# Minibinder mutations against a DUF385 domain-containing protein

The target is a DUF385 domain-containing protein from *Reticulibacter mediterranei*.

Target sequence: MRSQRLSSPFHPGPTVPHWVNRLVAGLLRSPFHALLSRTTMLLTFTRRKSGRRYTIPVRYLRTNETVLTLTDSPWWRNLRGGVSVDLSIAGQNMRGRAEVNTDPDDVEQGIRAMLRQAPSDAHFYQVRLDRHSQPDRASLKQAAQLHVLITIQTEHPA

Starting binder: NKEAEEDGLEFGLNLMRIFASDSKDPGKFRAFLEYMSLLLDEENEDAKIVLSEAERLHRYFWEEAQ

Backbone model:
Amino acid sequence: MRSQRLSSPFHPGPTVPHWVNRLVAGLLRSPFHALLSRTTMLLTFTRRKSGRRYTIPVRYLRTNETVLTLTDSPWWRNLRGGVSVDLSIAGQNMRGRAEVNTDPDDVEQGIRAMLRQAPSDAHFYQVRLDRHSQPDRASLKQAAQLHVLITIQTEHPA
Amino acid sequence: NKEAEEDGLEFGLNLMRIFASDSKDPGKFRAFLEYMSLLLDEENEDAKIVLSEAERLHRYFWEEAQ
């Protein structure tokens, strides 16, 4: 059921190559779109040096008004010091305040939470799962040192 | 614009990496990649890189590393 246009929240912007928009459109029209909508969001923020808006798809976990995601990619540096970001989750646009957390214990707990939602993501973190789908401690500790946790407090219109 | 091309490549790689992680069935994933290769301009090098990397990651996740 479509209650809102999807083209606006899922378009990376006018500056991206046309093939990227066709890739997104193809995924949304495929039988696989539901997988992306359930666990993947578009995160948008301003690059500090260029001032350009930057949008990237990331896996997320949402609890009430808190959204979390993890990354080992350098773009996280644009979010240091707490910045306003835009999110597109399941066709809903929202704004939030992002904080970067590099504390290994907090990152580890974030990875655990993400793997409870999507155990197949263990390969992204280089985390091994045992026969009960539980993360191996040593590999999880190593992953926590390589990633940062981004927590976003969402702001809902009243 | 060079920055826009780099941003587009990173966007595509991240999107397809997530999709490769979620799509456990190799036959369905391969069929989807074939569909996407027809939909995208086959002469675009970045699009080719994204689809090729998605195929390689899917094999690693579900055919070789499992």

All structures and outcomes here are computed predictions, untested by experiment.

## S21A and D46N

What happens when binder Ser21 in helix 1 becomes alanine and Asp46 in helix 3 becomes asparagine?

Predicted affinity rises, and both mutations are kept. Ala21 gives up the hydrogen bonds to target Ser120 and Asp121 but still rests on target Phe124. Asn46, like the aspartate, lies against target Trp19, which gains a hydrogen bond from binder Glu5. Removing a charge beside that ring may help, but neither mutation is tested alone.

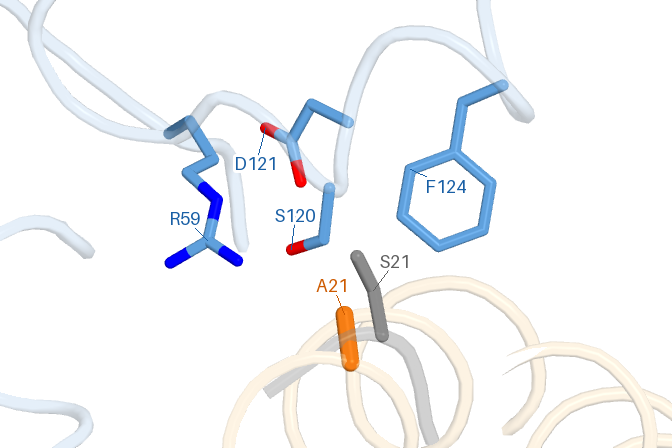
S21A near target Ser120, Asp121 and Phe124, with the old side chain gray, the new one orange and target residues blue. Each close-up shows one of several predicted models, with close polar atoms joined by dashes; some don't hold up in repeat predictions, and the text doesn't count them.

## Y35V

How does valine compare with binder Tyr35 in helix 2?

The swap is predicted to be neutral and is not kept. The tyrosine only grazes target Gly26 and Arg29, so there seems little to lose when valine falls out of reach.

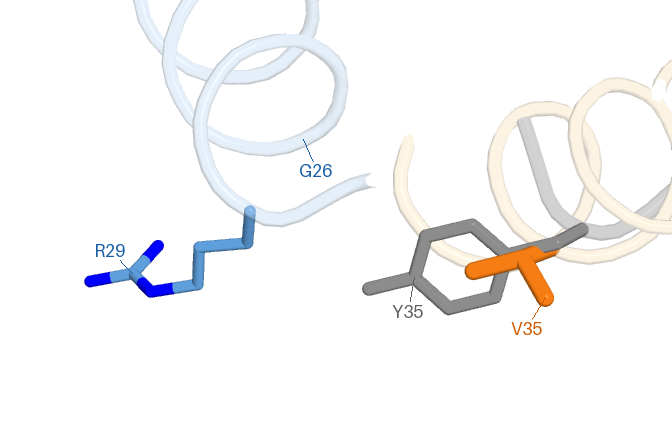
Y35V beside target Gly26 and Arg29.

## F32H

What does histidine do in place of binder Phe32 in helix 2?

It is predicted to be beneficial and joins the best design so far. Phenylalanine lies against target Gly26, Leu27 and Ser30. Histidine hydrogen-bonds to the backbone of target Gly26 and touches target Arg29 and Ser30. This fairly polar patch probably prefers a ring that can donate a hydrogen bond.

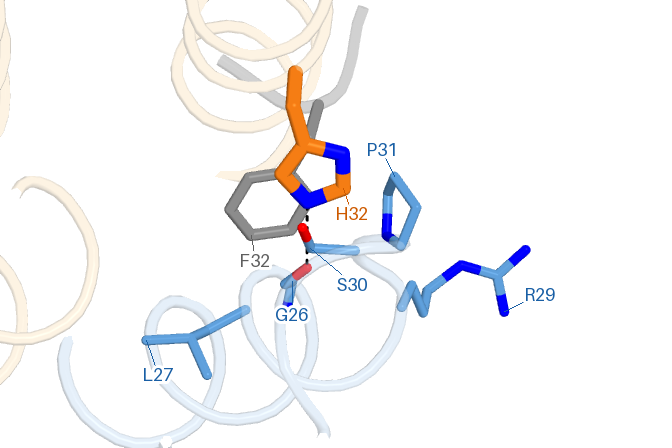
F32H with target Gly26, Leu27, Arg29 and Ser30.

## I18A

What follows from shortening binder Ile18 in helix 1 to alanine?

Predicted affinity rises, and Ala18 is carried forward. Isoleucine touches target Leu36, Val58 and Arg59, whereas alanine meets target Thr40. Binder Met16 now reaches target Leu27, and binder Asp22 trades a hydrogen bond with target Leu36 for one with Thr39. Less bulk may let the helix seat better.

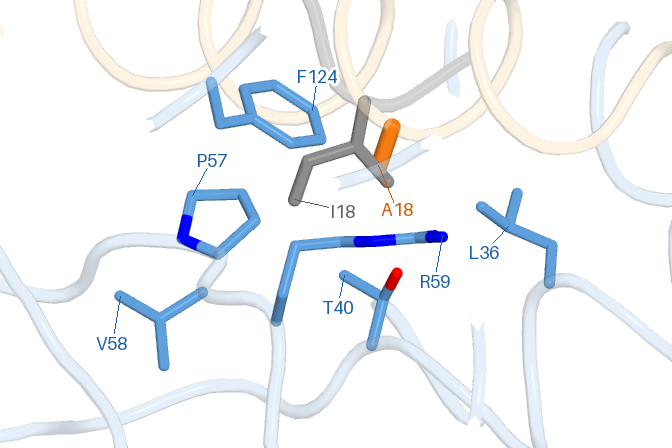
I18A among target Leu36, Thr40, Val58 and Arg59.

## F19I

And if binder Phe19, next along helix 1, becomes isoleucine?

Predicted affinity falls sharply, so Phe19 stays. Its ring spans target Leu27, Ser30 and Phe32; isoleucine holds on to Leu27 but exchanges the others for Leu36. Binder Leu15 and Met16 also lose contacts. The site appears to need a broad aromatic face, which a branched aliphatic chain cannot supply.

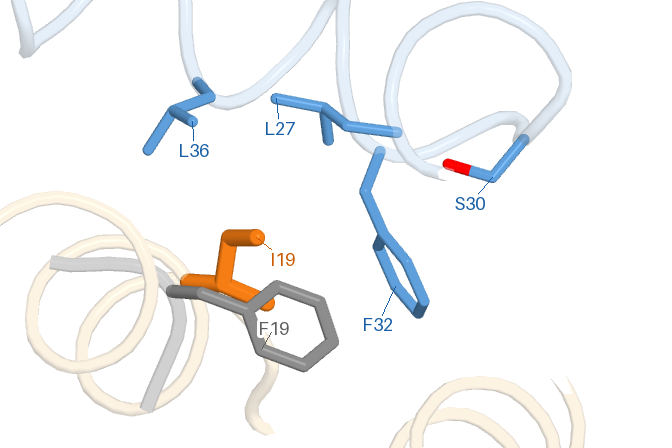
F19I with target Leu27, Ser30, Phe32 and Leu36.

## I49R

What is the effect of arginine at binder Ile49 in helix 3?

Predicted affinity holds steady, and the mutation is set aside. Neither side chain engages the target consistently, which probably explains why so large a chemical change matters so little.

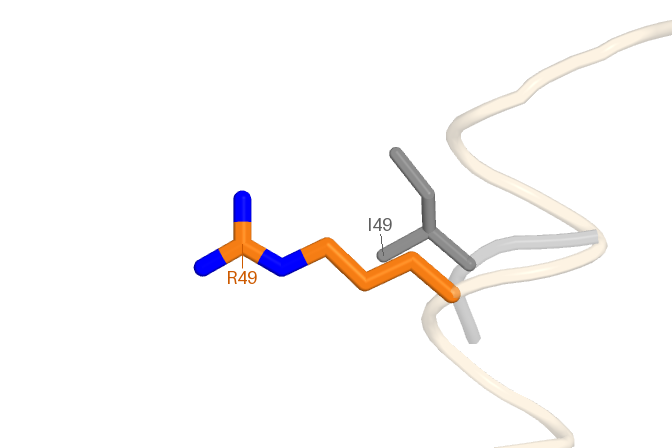
I49R, with no target residue close enough to draw.

## E43K

How does the binder respond to a charge reversal at loop residue Glu43?

The mutant is predicted to bind about as well and is not adopted. Neither glutamate nor lysine has a lasting target partner, so no salt bridge is made or broken there.

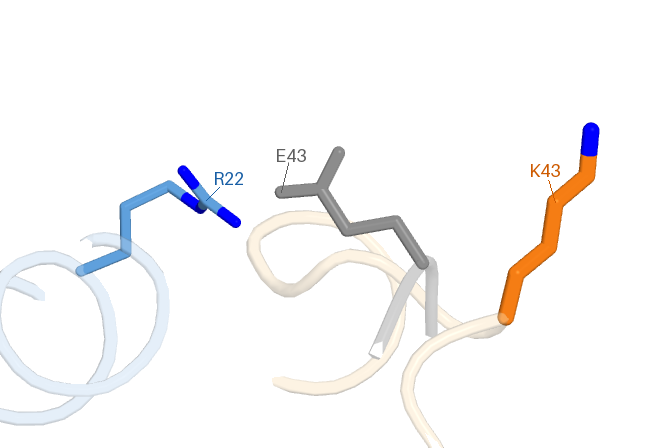
E43K near target Arg22.

## A4R and S23I

What comes of pairing arginine at binder Ala4 in helix 1 with isoleucine at loop residue Ser23?

The pair is predicted to be deleterious and is dropped. Alanine barely reaches the target, while Arg4 hydrogen-bonds to the backbone of target Thr15 and Val16. Ile23 touches target Phe32, as serine does. However, binder Met16 loses target Leu27, and binder Phe19 loses target Phe32. That lost packing may outweigh the new bonds, though neither mutation can be singled out.

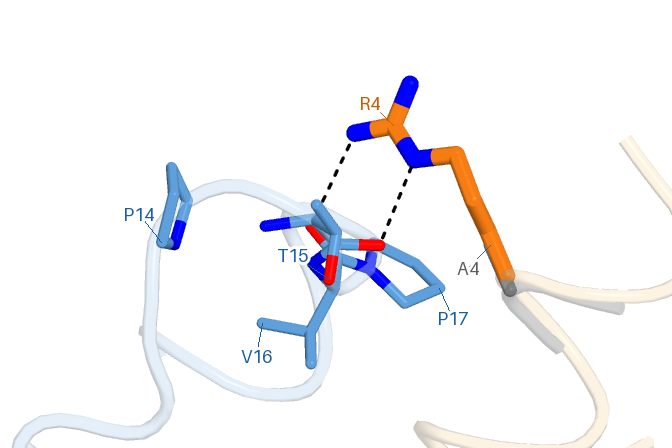
A4R beside target Thr15, Val16 and Pro17.

## H32F

With Ala18 now present, what happens if binder His32 reverts to phenylalanine?

Predicted affinity drops steeply, and histidine remains. Phenylalanine finds target Leu27 and Phe32 but forfeits the hydrogen bond to target Gly26 and the contacts with target Arg29 and Ser30. The comparison favors histidine in both directions, supporting the inference that its polar ring matters.

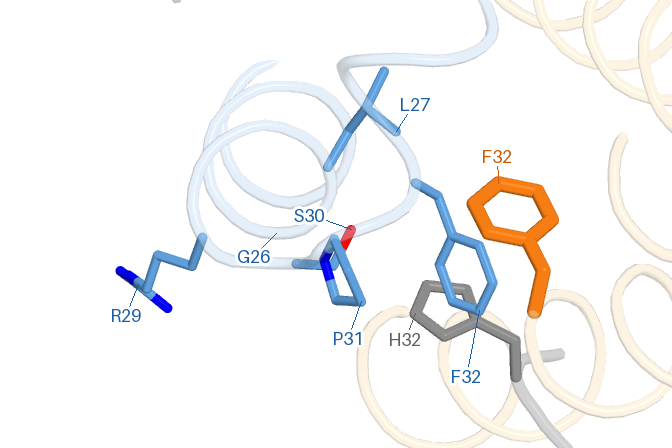
H32F with target Gly26, Leu27, Arg29, Ser30 and Phe32.

## Y35V and F61R

How does the binder fare with valine at Tyr35 plus arginine at Phe61 in helix 3?

This mutant is predicted to be strongly deleterious and is discarded. Binder Phe61 leans on target His123 and Phe124, and Tyr35 by now hydrogen-bonds to target Arg29; neither replacement keeps a stable contact. Losing the aromatic packing is a plausible cause. Yet the earlier neutral Y35V result predates that hydrogen bond, so both mutations may contribute.

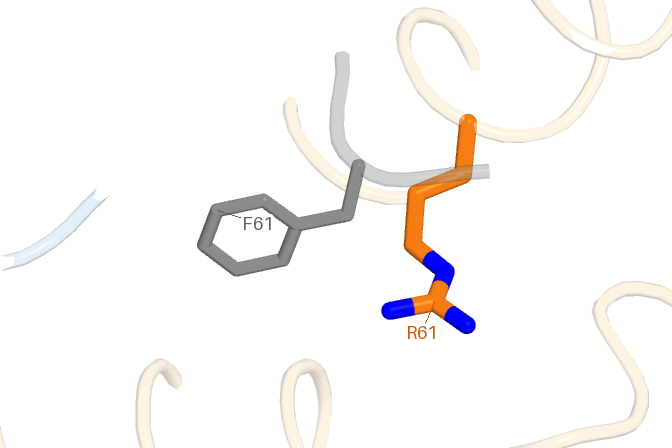
F61R, with the old binder laid onto the new pose and no target residue close enough to draw.

## N14S

What does serine do at binder Asn14 in helix 1?

Predicted affinity is essentially unchanged, and Asn14 stays. Both side chains sit against target Ile56 and Pro57, suggesting that either small polar residue fits.

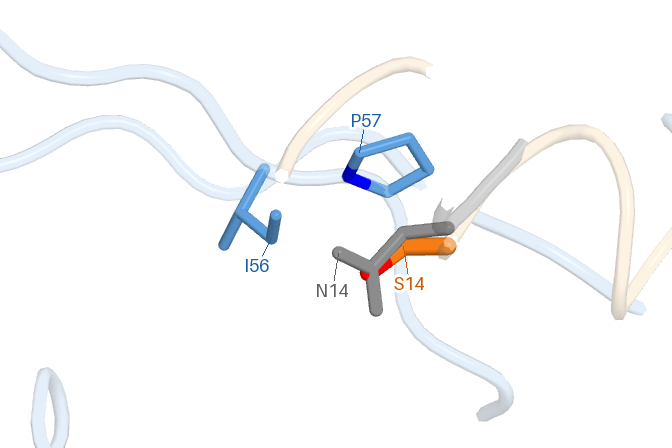
N14S against target Ile56 and Pro57.

## E10K

What if binder Glu10 in helix 1 becomes lysine?

The reversal is predicted to be neutral and is not retained. Glutamate hydrogen-bonds to target Tyr54 and touches target Ile56. Lysine does neither and brings positive charge near target Arg47. The contacts do not explain why this is tolerated.

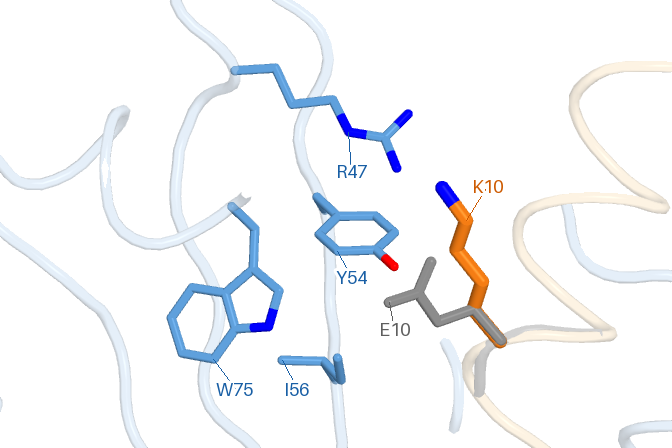
E10K with target Arg47, Tyr54 and Ile56.

## A4R and D22Q

How does arginine at binder Ala4 combine with glutamine at Asp22, also in helix 1?

Predicted affinity falls, and both are dropped. Arg4 again bonds to the backbone of target Thr15 and Val16. Gln22 still touches target Leu35 and Arg59 but lacks aspartate's salt bridge to Arg59 and hydrogen bond to target Thr39. Losing the charge could be costly, but A4R also appears in the earlier weakened pair, so the cause stays open.

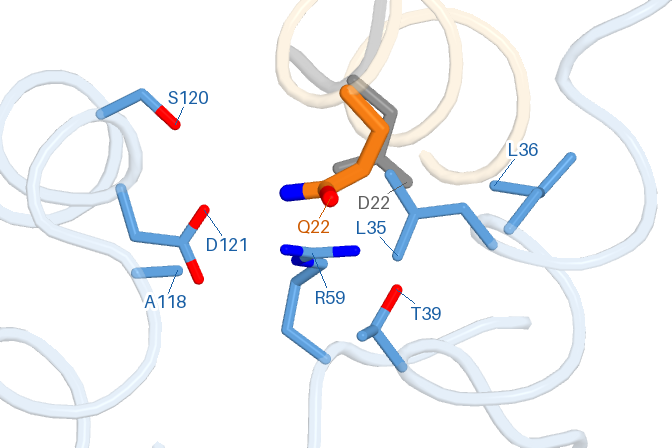
D22Q among target Leu35, Thr39 and Arg59.

## L9F

What does phenylalanine change at binder Leu9 in helix 1?

Predicted affinity hardly moves, so leucine stays. Both residues merely brush target Trp19, and the added ring apparently finds no surface to stack on.

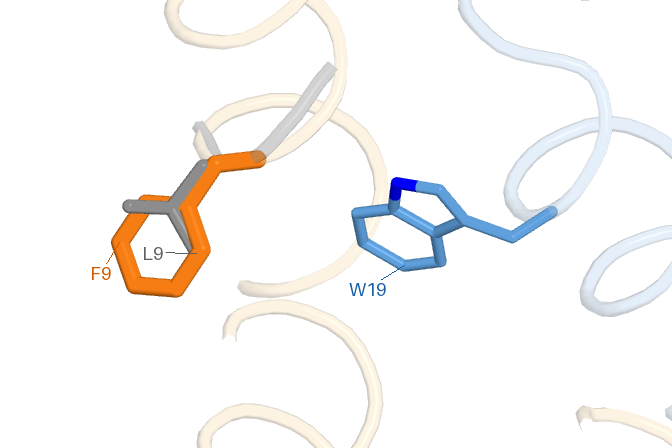
L9F near target Trp19.

## A65Q

How does glutamine compare with Ala65 in the binder's C-terminal tail?

It is predicted to be neutral and is left out. Neither residue makes regular contact with the target, so the added amide probably just faces solvent.

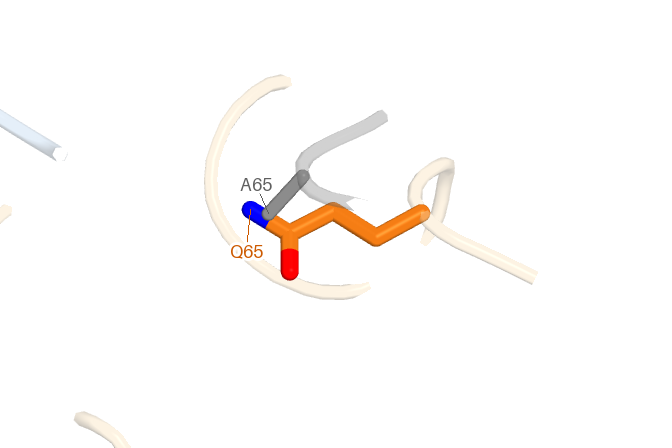
A65Q, with the old binder laid onto the new pose and no target residue close enough to draw.

## G12I

What happens when binder Gly12 in helix 1 gains an isoleucine side chain?

Predicted affinity falls far below that of the best design so far, and glycine stays. Glycine scarcely touches target Leu23, while isoleucine presses on target Trp19, Leu23 and Val24. Meanwhile binder Phe11 loses target Val20, and binder Met16 loses target Leu23 and Leu27. The added bulk probably wedges the helices apart.

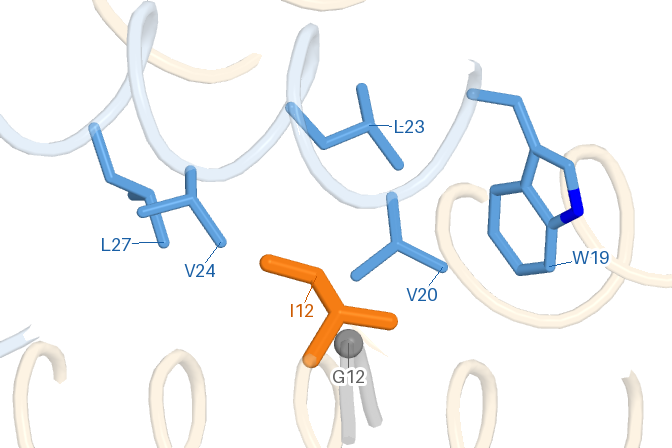
G12I facing target Trp19, Leu23 and Val24.

## The final design

The best design overall carries I18A, S21A, F32H and D46N. Its predicted affinity is far higher than the starting binder's, and its interface is modelled with confidence.

Final binder: NKEAEEDGLEFGLNLMRAFAADSKDPGKFRAHLEYMSLLLDEENENAKIVLSEAERLHRYFWEEAQ

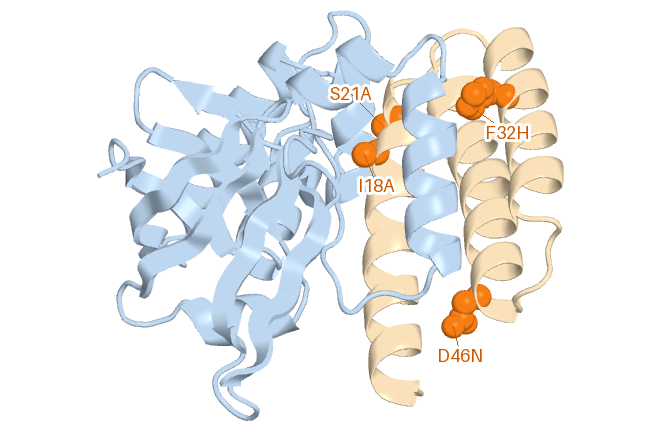
The final complex, with the target pale blue, the binder pale orange and the mutated side chains as orange spheres.

## What this target wants

The predictions favor a hydrophobic core in which binder Phe11, Leu15, Met16, Phe19 and Met36 cover target Val20, Leu23, Val24, Leu27, Phe32 and Pro57. Among these, only Phe19 is tested, and its aromatic ring appears important. Nearby, they favor small residues: glycine at binder position 12 and alanine at 18. At binder position 32 they favor histidine, which can hydrogen-bond to the backbone of target Gly26.

The evidence is less direct for binder Ala21 and Asn46, for an acidic residue at 22 facing target Arg59, and for an aromatic at 61 against target His123 and Phe124, since each changes only in a pair. Binder Glu3 and Asp7 form salt bridges with target Arg52 and Arg47, respectively, but are untested. Binder positions 9, 10, 14, 43, 49 and 65 tolerate the substitutions tried.

The predictions argue against bulk at binder positions 12 and 18, isoleucine at 19, phenylalanine at 32 and, tentatively, arginine at 4. More broadly, they disfavor new contacts gained at the expense of the existing hydrophobic packing.